Researcher: Let's take the two sequences first. The target is a DUF4902 domain-containing protein from Serratia, and the binder is a nanobody.
Target sequence: MNMTWLISFDIKTAGVETEKHLIVQADCLAMAEHGVKQMGATWWPELQQDEGEHWWCFDQGEVWFSAITLLEDVEFSILRGLGFLSLWQVSETPDGVIVRDEFGHCWQDYRR
Starting nanobody: EVQLVESGGGLVQAGGSLRLSCVASGIPKYYGNMAWYRQPPGNERDWVATIGPTSISYADSVKGRFTVSRDNAKNTLYLQMNSLEPEDTATYYCWDRFLKIWGQGTLVTVSS

Folding the sequences together gives this model.
């Protein structure tokens, strides 16, 4: 059964830091973390640096992983009902980790 | 309110070992990106190691000598430092990226 997680990133662009939160369904904490690394490393095109710090540097800016939070069913229902957090599914294939939204697009499909 | 408190610093001979602790004064709901940094006298803070939910990464300068571990029951992050060199002299800090808080630091002095 899939578990539901809130994933938090810090994004720095042109000296301005912002937070990005999104909802991920994944079988376990390790799979949720695999999804985090996939999203972080492909946040923008042309990853410049990945030092293994959960920190990804690009021409556009920097991305850090900050937290993974397990959501109870009621927390998930409330957050989805507010309508501003996107929902993703993490799965593992022989070719790697796929992070796919509820419209069928992979995370990587949005980077341009 | 969560606070981070480092301890275990002190004076040690080159080749010796120390174990640092970072105790969180709260029960976090999340699996966070936490890190050890160090600040040598008169220099900027340098990254030492990062511990994520299921993975750990180290700076090249400490690989094989330093080991990070976490005791979730005690809300404690550890840094085991072996084969210490005078270059390891610094104030060591723990950092929680989600809460964006630093500990107060603990001084490590390695004498030759």
């Amino acid at each position: 059964m899939n578990m539901t997680w809130l994933i938090s990133f810090d994004i720095k662009t042109a000296g301005v830091e912002t937070e990005k939160h999104l909802i991920v369904q994944a079988d376990c904490l390790a799979m949720a973390e695999h999804g985090v690394k996939q999203m972080g490393a492909t946040w923008w095109p042309e990853l410049q640096q990945d030092e293994g710090e959960h920190w990804w540097c690009f021409d556009q800016g920097e991305v850090w992983f900050s937290a993974i939070t397990l959501l109870e069913d009621v927390e998930f229902s409330i957050l989805r009902g507010l309508g501003f957090l996107s929902l993703w599914q993490v799965s593992e294939t022989p070719d790697g980790v796929i992070v796919r939204d509820e419209f069928g697009h992979c995370w990587q499909d949005y980077r341009r | 309110e969560v606070q981070l408190v480092e301890s275990g610093g002190g004076l040690v001979q080159a080749g010796g070992s120390l174990r640092l602790s970072c105790v969180a004064s709260g029960i976090p709901k999340y699996y966070g990106n936490m890190a050890w940094y160090r600040q040598p006298p008169g220099n900027e803070r340098d990254w030492v190691a990062t511990i994520g939910p299921t993975s750990i990464s180290y700076a090249d300068s400490v690989k094989g000598r330093f080991t990070v571990s976490r005791d979730n029951a005690k809300n404690t992050l550890y840094l085991q430092m072996n084969s210490l060199e005078p270059e390891d002299t610094a104030t060591y800090y723990c950092w929680d990226r989600f809460l964006k808080i630093w500990g107060q630091g603990t001084l490590v002095t390695v004498s030759s």

Researcher: Where does the nanobody sit?

Modeller: All three CDRs face a target surface built from strand residues, including Phe65, Ser66, Ala67, Ile68 and Thr69, flanked by helix residues Glu33 and Glu75. The surface is greasy in the middle and acidic around it. In CDR1, the binder's Lys29 forms a salt bridge with target Glu75, and Asn33 bonds to the backbone of Phe65. In CDR2, Pro53 lies against Leu29, Glu33, Phe65 and Ile68. In CDR3, Arg97 and Lys100 pair with Asp10, and Phe98 covers Ser8, Ser66 and Ala67. Residues are numbered straight along each chain, not by an antibody scheme. Everything here, structures and outcomes alike, is computed; nothing has been measured at the bench.

Researcher: The first candidate carries Y30S, in CDR1. What happens?

Modeller: It is predicted to bind more weakly, so the starting design remains the baseline. Tyr30 rests against the target's Ala67 and Thr69. Ser30 cannot be placed reliably in the model. A likely reason is that serine is too small to replace the tyrosine's contact area.

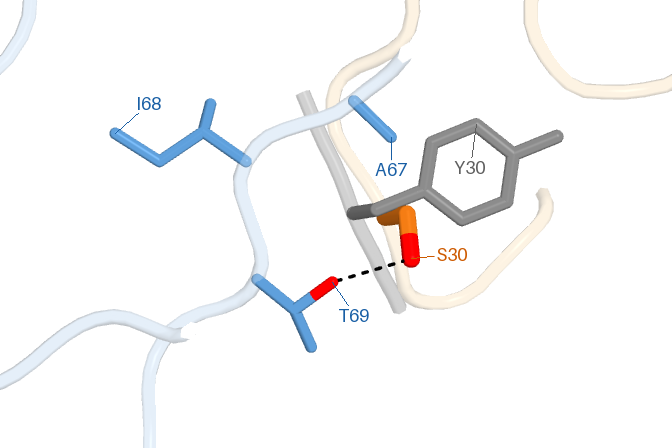
Y30S in close-up, with the old side chain in gray, the new one in orange and target residues Ala67, Ile68 and Thr69 in blue. Each close-up shows one of several predicted models, with close polar atoms joined by dashes; some don't hold up in repeat predictions, and the text doesn't count them.

Researcher: Next is P28I/P53L, one change in CDR1 and one in CDR2. How does the pair do?

Modeller: Predicted affinity increases, and the pair becomes the baseline. Residue 28 has no steady target contact before or after. Leu53 keeps Pro53's contacts with Glu33, Phe65 and Ile68, and exchanges Leu29 for His54. Elsewhere, Arg97 loses its salt bridge with Asp10, so not every contact improves. Leucine's larger greasy side chain probably suits Phe65 and Ile68, but the two changes are not separated.

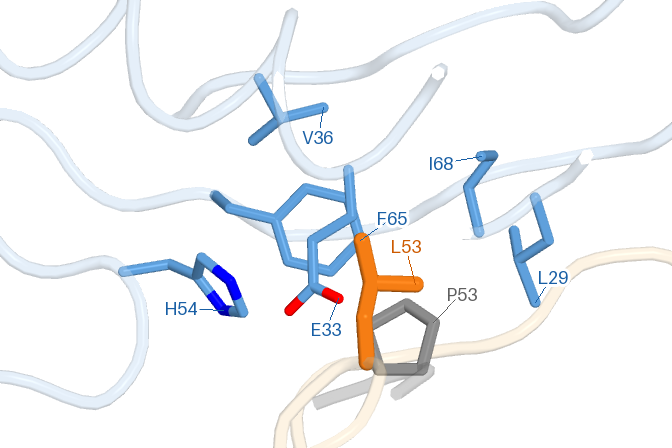
P53L beside target residues Leu29, Glu33, Val36, His54, Phe65 and Ile68.

Researcher: Y30S again, now on the baseline with Leu53. Does the new setting matter?

Modeller: The change is predicted to be strongly damaging here, and the baseline stays. Tyr30 lies against the target's Ala67, while Ser30 forms a hydrogen bond to Thr69. That bond evidently does not make up for the loss, perhaps because the tyrosine buries more surface.

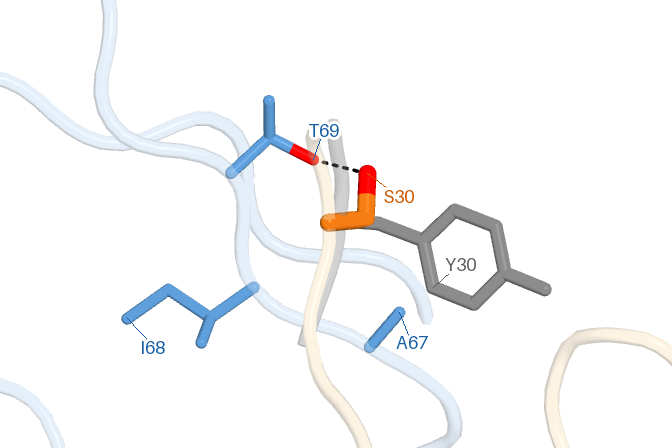
Y30S on the Leu53 design, with target residues Ala67, Ile68 and Thr69.

Researcher: The next candidate combines K29R/G32S in CDR1 with T54S in CDR2. What is the verdict?

Modeller: This trio is predicted to improve binding and is carried forward. Arg29 keeps lysine's salt bridge with the target's Glu75 and its hydrogen bond to the backbone of Leu70, but gives up contact with Thr69. Ser32 stays in light contact with Phe65, Ser66 and Ala67. Ser54 still bonds to Glu33 and adds Lys37. Nearby, the binder's Thr50 shifts from Glu53 to His54, and Ser57 gains a hydrogen bond to His54. Keeping a positive charge opposite Glu75 fits the result, though no single change can claim the gain.

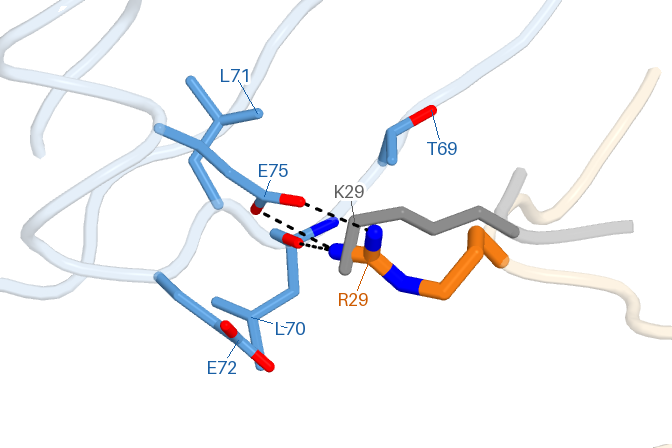
K29R with target residues Thr69, Leu70, Leu71, Glu72 and Glu75.

Researcher: Y30S once more, this time beside Arg29, Ser32 and Ser54. Where does it land?

Modeller: Predicted binding is stronger, and Ser30 joins the baseline. Tyr30 has only light contact with the target's Ala67, Ile68 and Thr69 in this setting. Ser30 hydrogen-bonds to Thr69, and Arg29 now lies against Thr69 too. Tyrosine probably has less to lose here. Ser30 made the same bond in the previous attempt, so the bond alone cannot explain the reversal, and the predictions do not show which neighbouring change matters.

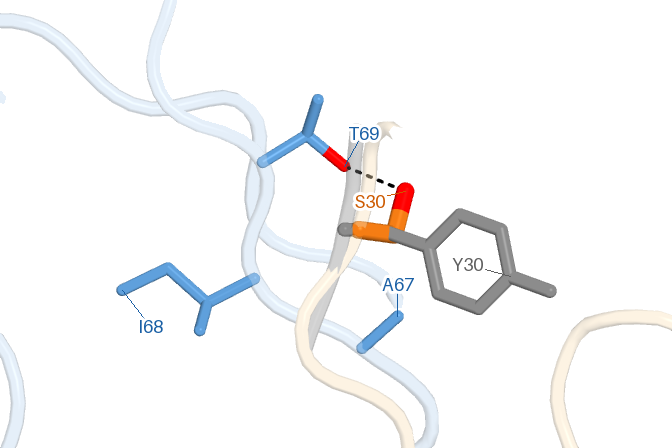
Y30S beside Arg29, with target residues Ala67, Ile68 and Thr69.

Researcher: Now CDR3, with R97W/F98W. How do two tryptophans fare?

Modeller: The pair is predicted to impair binding badly and is dropped. In the baseline, Arg97 forms a salt bridge with the target's Asp10 and lies along Trp64 and Ser66, while Phe98 covers Ser8 and Ala67. Neither tryptophan settles into a dependable position. Losing the positive charge facing Asp10 is a plausible cause, but the two changes cannot be told apart.

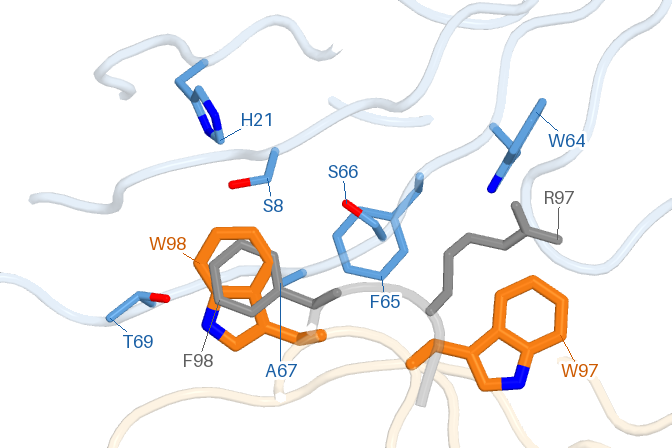
R97W/F98W with target residues Ser8, His21, Trp64, Phe65, Ser66, Ala67 and Thr69.

Researcher: G52E/L53Y/S55Y puts three larger side chains in CDR2. What do the predictions say?

Modeller: Predicted affinity decreases sharply, and the baseline is unchanged. The binder's Gly52 lightly touches the target's His54 and Phe65, Leu53 covers Glu33, Phe65 and Ile68, and Ser55 sits against the target's Gly52, bonding to its backbone. None of the three replacements has a trustworthy placement. Crowding from the added bulk may contribute, but the blame cannot be divided.

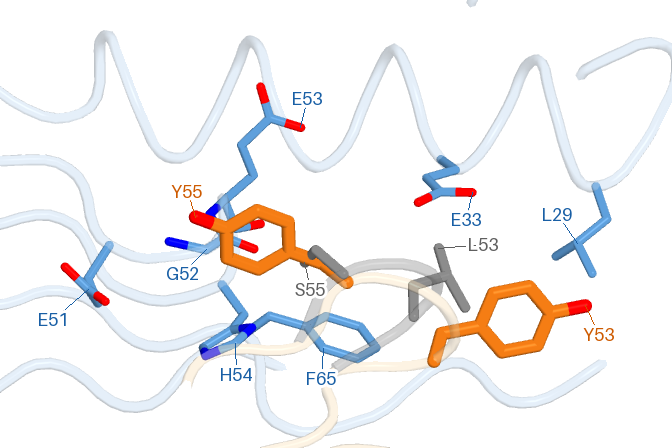
L53Y/S55Y laid onto the earlier design's pose, with target residues Leu29, Glu33, Glu51, Gly52, Glu53, His54 and Phe65.

Researcher: L53N is a single change in CDR2. How does it rank?

Modeller: It is predicted to bind far more weakly, so Leu53 stays. Leucine's contacts with the target's Glu33, Phe65 and Ile68 have no reliable replacement in the model. Asparagine is polar, which probably suits the greasy faces of Phe65 and Ile68 poorly. Because this change stands alone, the loss belongs to position 53.

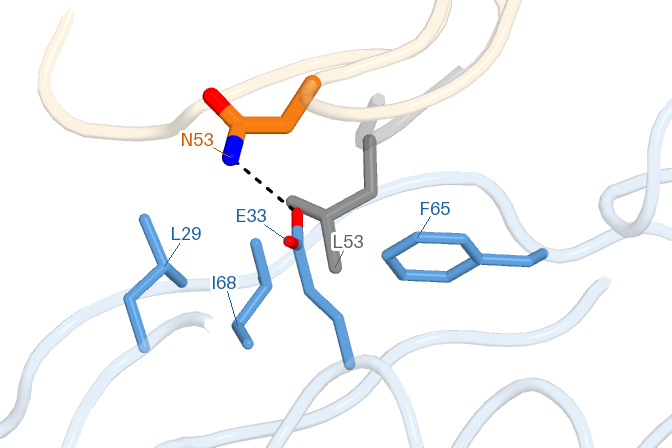
L53N with target residues Leu29, Glu33, Phe65 and Ile68.

Researcher: And R29S, alone in CDR1?

Modeller: This one is predicted to be severely damaging, and Arg29 is retained. The salt bridge with the target's Glu75 goes, as does arginine's bond to the backbone of Leu70. Ser29 has only slight contact with Ala67, Ile68 and Thr69. The neighbouring Ser30 picks up hydrogen bonds to Ile68 and Leu70 but loses the one to Thr69. Those gains seem not to compensate for the missing charge.

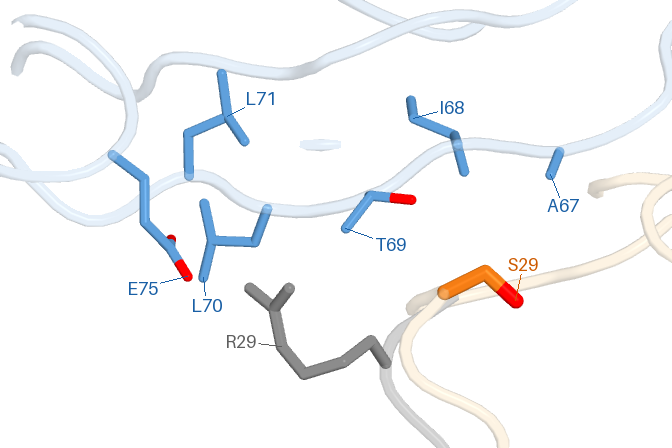
R29S with target residues Ala67, Ile68, Thr69, Leu70, Leu71 and Glu75.

Researcher: R97I isolates the CDR3 arginine. What comes of it?

Modeller: Predicted binding is much weaker, and the baseline holds. Arg97 has a salt bridge with the target's Asp10 and contacts Trp64 and Ser66; Ile97 has no position the model supports. Isoleucine is greasy but uncharged, so it cannot answer Asp10, which is the likeliest reason.

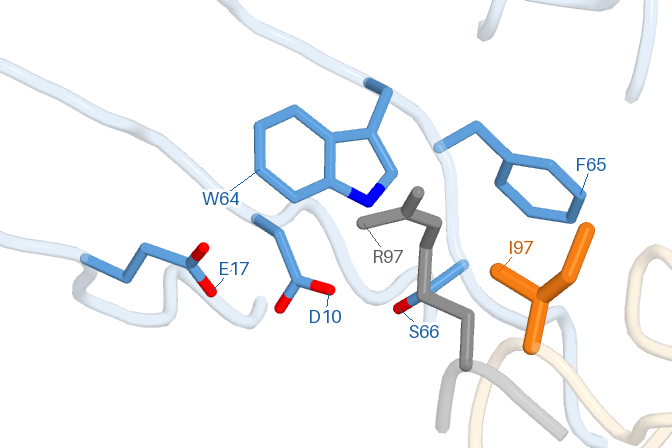
R97I with target residues Asp10, Glu17, Trp64, Phe65 and Ser66.

Researcher: S32T/S54K touches CDR1 and CDR2 together. Is it an advance?

Modeller: No, it is predicted to bind far more weakly and is set aside. Ser32 only grazes the target's Ser66 and Ala67, whereas Ser54 hydrogen-bonds to Glu33 through both backbone and side chain. Neither new residue is placed with confidence. A lysine near Glu33 might look attractive on charge alone, so the contacts leave this result unexplained.

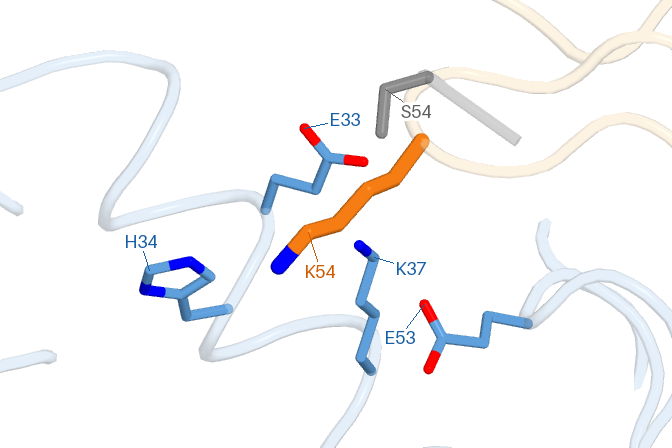
S54K laid onto the earlier design's pose, with target residues Glu33, His34, Lys37 and Glu53.

Researcher: L53S/S57K makes two CDR2 changes. What is its effect?

Modeller: The effect is predicted to be strongly harmful, and neither change is kept. Leu53 loses its established contacts with the target's Glu33, Phe65 and Ile68, and Ser57 its hydrogen bond to His54, with no dependable new contacts for either position. Serine is small and polar, a probable handicap against that greasy patch, though S57K may share the blame.

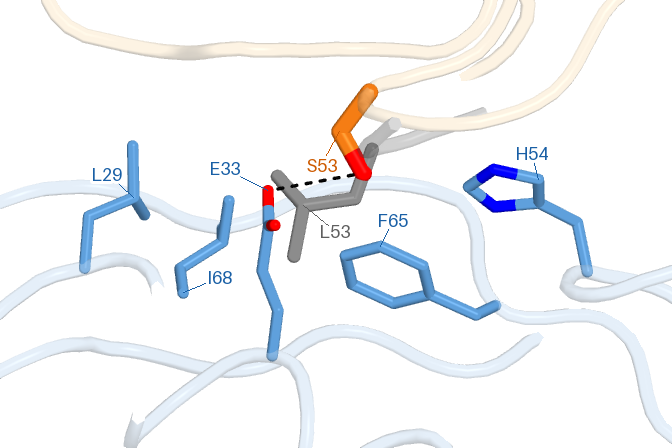
L53S with target residues Leu29, Glu33, His54, Phe65 and Ile68.

Researcher: R29N/R97T replaces both arginines. Does the interface cope?

Modeller: Predicted affinity falls steeply, so both arginines remain. They form salt bridges with the target's Glu75 and Asp10 respectively, and neither replacement can be located reliably. Both new side chains are neutral, so the lost charge is a reasonable explanation, in line with R29S and R97I.

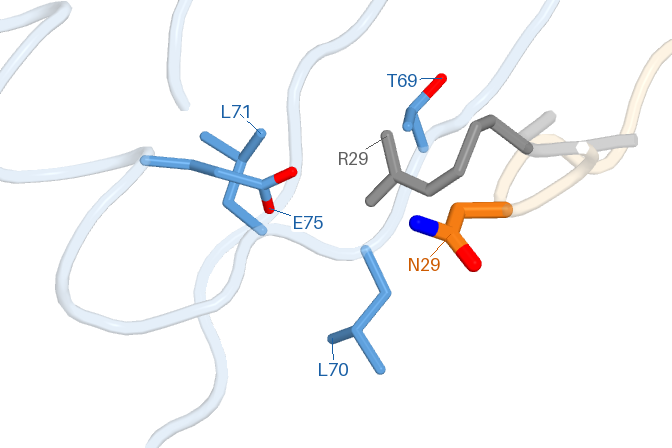
R29N with target residues Thr69, Leu70, Leu71 and Glu75.

Researcher: S54F/S55E/R97I spans CDR2 and CDR3. How does it compare?

Modeller: It is predicted to bind much more weakly than the baseline, which stands. Phe54 lies against the target's Glu33, Val36 and Phe65 but loses serine's hydrogen bonds to Glu33. Glu55 gains a hydrogen bond to His54. Ile97 keeps only Ser66, without the Asp10 salt bridge. Since R97I is heavily damaging by itself, it could account for much of this, leaving the CDR2 changes unresolved.

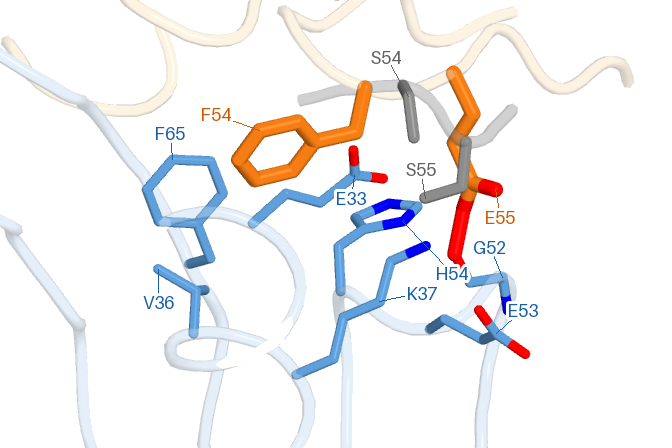
S54F/S55E with target residues Glu33, Val36, Lys37, Gly52, Glu53, His54 and Phe65.

Researcher: R29D/S55N is next, in CDR1 and CDR2. Where does it come out?

Modeller: It is predicted to impair binding severely, and the baseline keeps its place. Asp29 only brushes the target's Thr69, losing the salt bridge with Glu75. Asn55 touches Gly52 and Glu53 but no longer bonds to the backbone of Gly52. A negative charge near Glu75 should repel, a likely part of the loss.

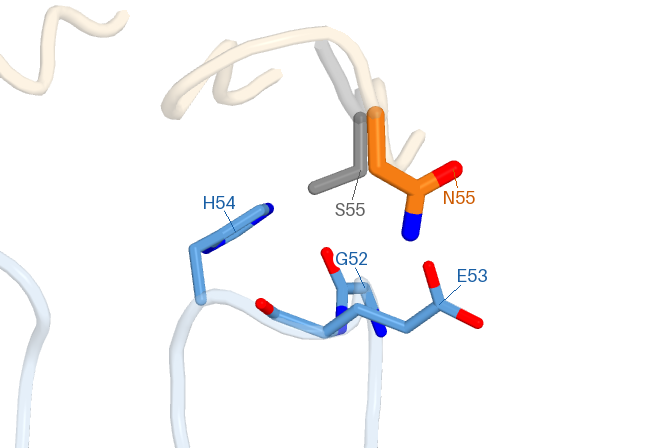
S55N with target residues Gly52, Glu53 and His54.

Researcher: What about R29Y/Y31M, both in CDR1?

Modeller: Predicted binding weakens greatly, so the pair is rejected. Arg29 pairs with the target's Glu75, and Tyr31 rests on Ile68 while sharing a backbone-to-backbone hydrogen bond with it. The model gives no firm placement for Tyr29 or Met31. Tyrosine's missing positive charge is a fair suspect, but the part played by Y31M is unknown.

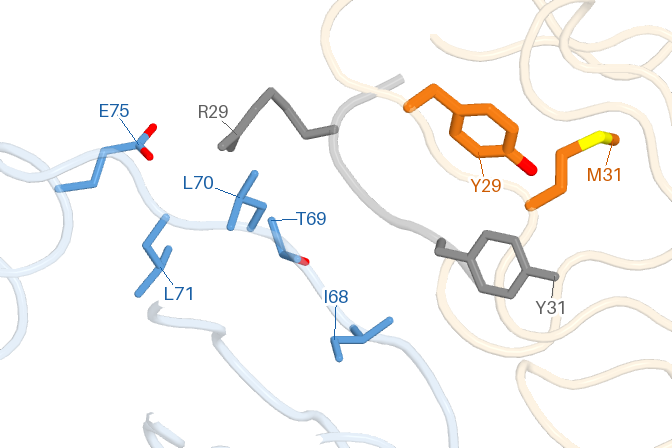
R29Y/Y31M laid onto the earlier design's pose, with target residues Ile68, Thr69, Leu70, Leu71 and Glu75.

Researcher: G52L/S57Y enlarges two CDR2 positions. What is the result?

Modeller: The pair is predicted to be highly damaging, and the baseline is kept. Leu52 gains fuller contact with the target's His54 and Phe65, and Tyr57 reaches Gly52 and Glu53. In exchange, Ser57's bond to His54 disappears, Asn33 loses its contact with Phe65, and Ser54 loses its side-chain bond to Glu33. The larger side chains may disturb their neighbours, so new contact is no guarantee of a better interface.

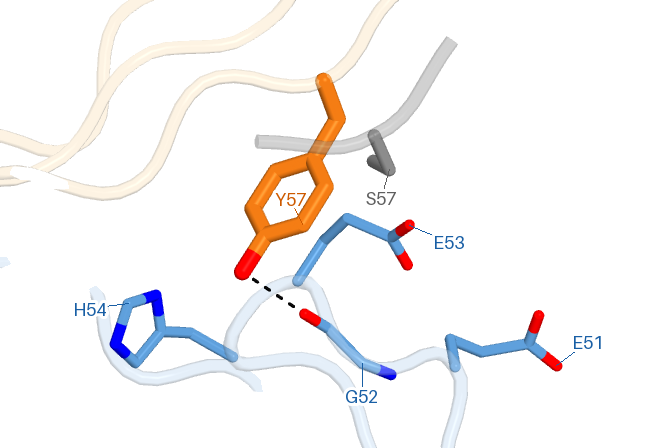
S57Y with target residues Glu51, Gly52, Glu53 and His54.

Researcher: Which design is best overall?

Modeller: The one that gained Y30S on its third appearance. It carries P28I/K29R/Y30S/G32S/P53L/T54S and is predicted to bind far more tightly than the starting nanobody, with a confidently modelled interface.
Final nanobody: EVQLVESGGGLVQAGGSLRLSCVASGIIRSYSNMAWYRQPPGNERDWVATIGLSSISYADSVKGRFTVSRDNAKNTLYLQMNSLEPEDTATYYCWDRFLKIWGQGTLVTVSS

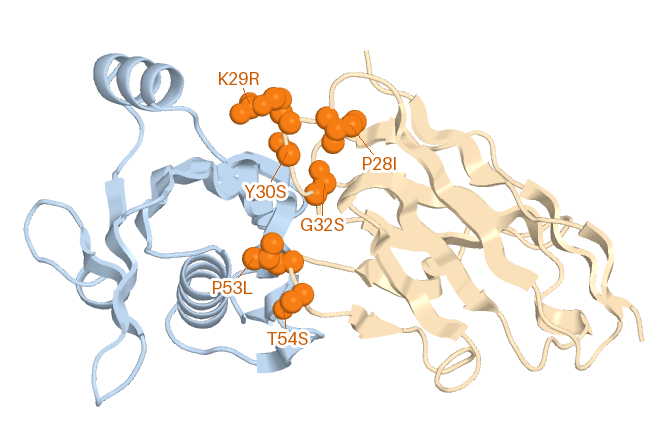
The whole final complex, with the target in pale blue, the binder in pale orange and the side chains that differ from the start as orange spheres.

Researcher: What does this target want from a binder?

Modeller: The predictions favor positive charge at two places. Position 29 needs it opposite Glu75: lysine and arginine both make that salt bridge, and R29S alone is strongly damaging. Position 97 needs arginine facing Asp10, as R97I shows alone. Lys100 also pairs with Asp10, but it is never varied.

Position 53 favors a greasy side chain over Phe65 and Ile68. Leucine serves well, and L53N alone is costly; serine and tyrosine also fail there, but only alongside other changes. At position 54, a small hydroxyl residue that bonds to Glu33 is the safer choice, since lysine and phenylalanine appear only in losing combinations.

Position 30 depends on its surroundings: serine loses twice, then wins beside Arg29, Ser32 and Ser54. It is worth retesting a rejected change once its neighbours differ.

More tentatively, keep Phe98, Tyr31 and the small residues at 52, 55 and 57, whose replacements were tried only in groups. Asn33 makes several bonds to the strand but is untested. Above all, avoid giving up the charges at 29 and 97 or the greasy contact at 53, and do not count on new contacts elsewhere to repay the loss.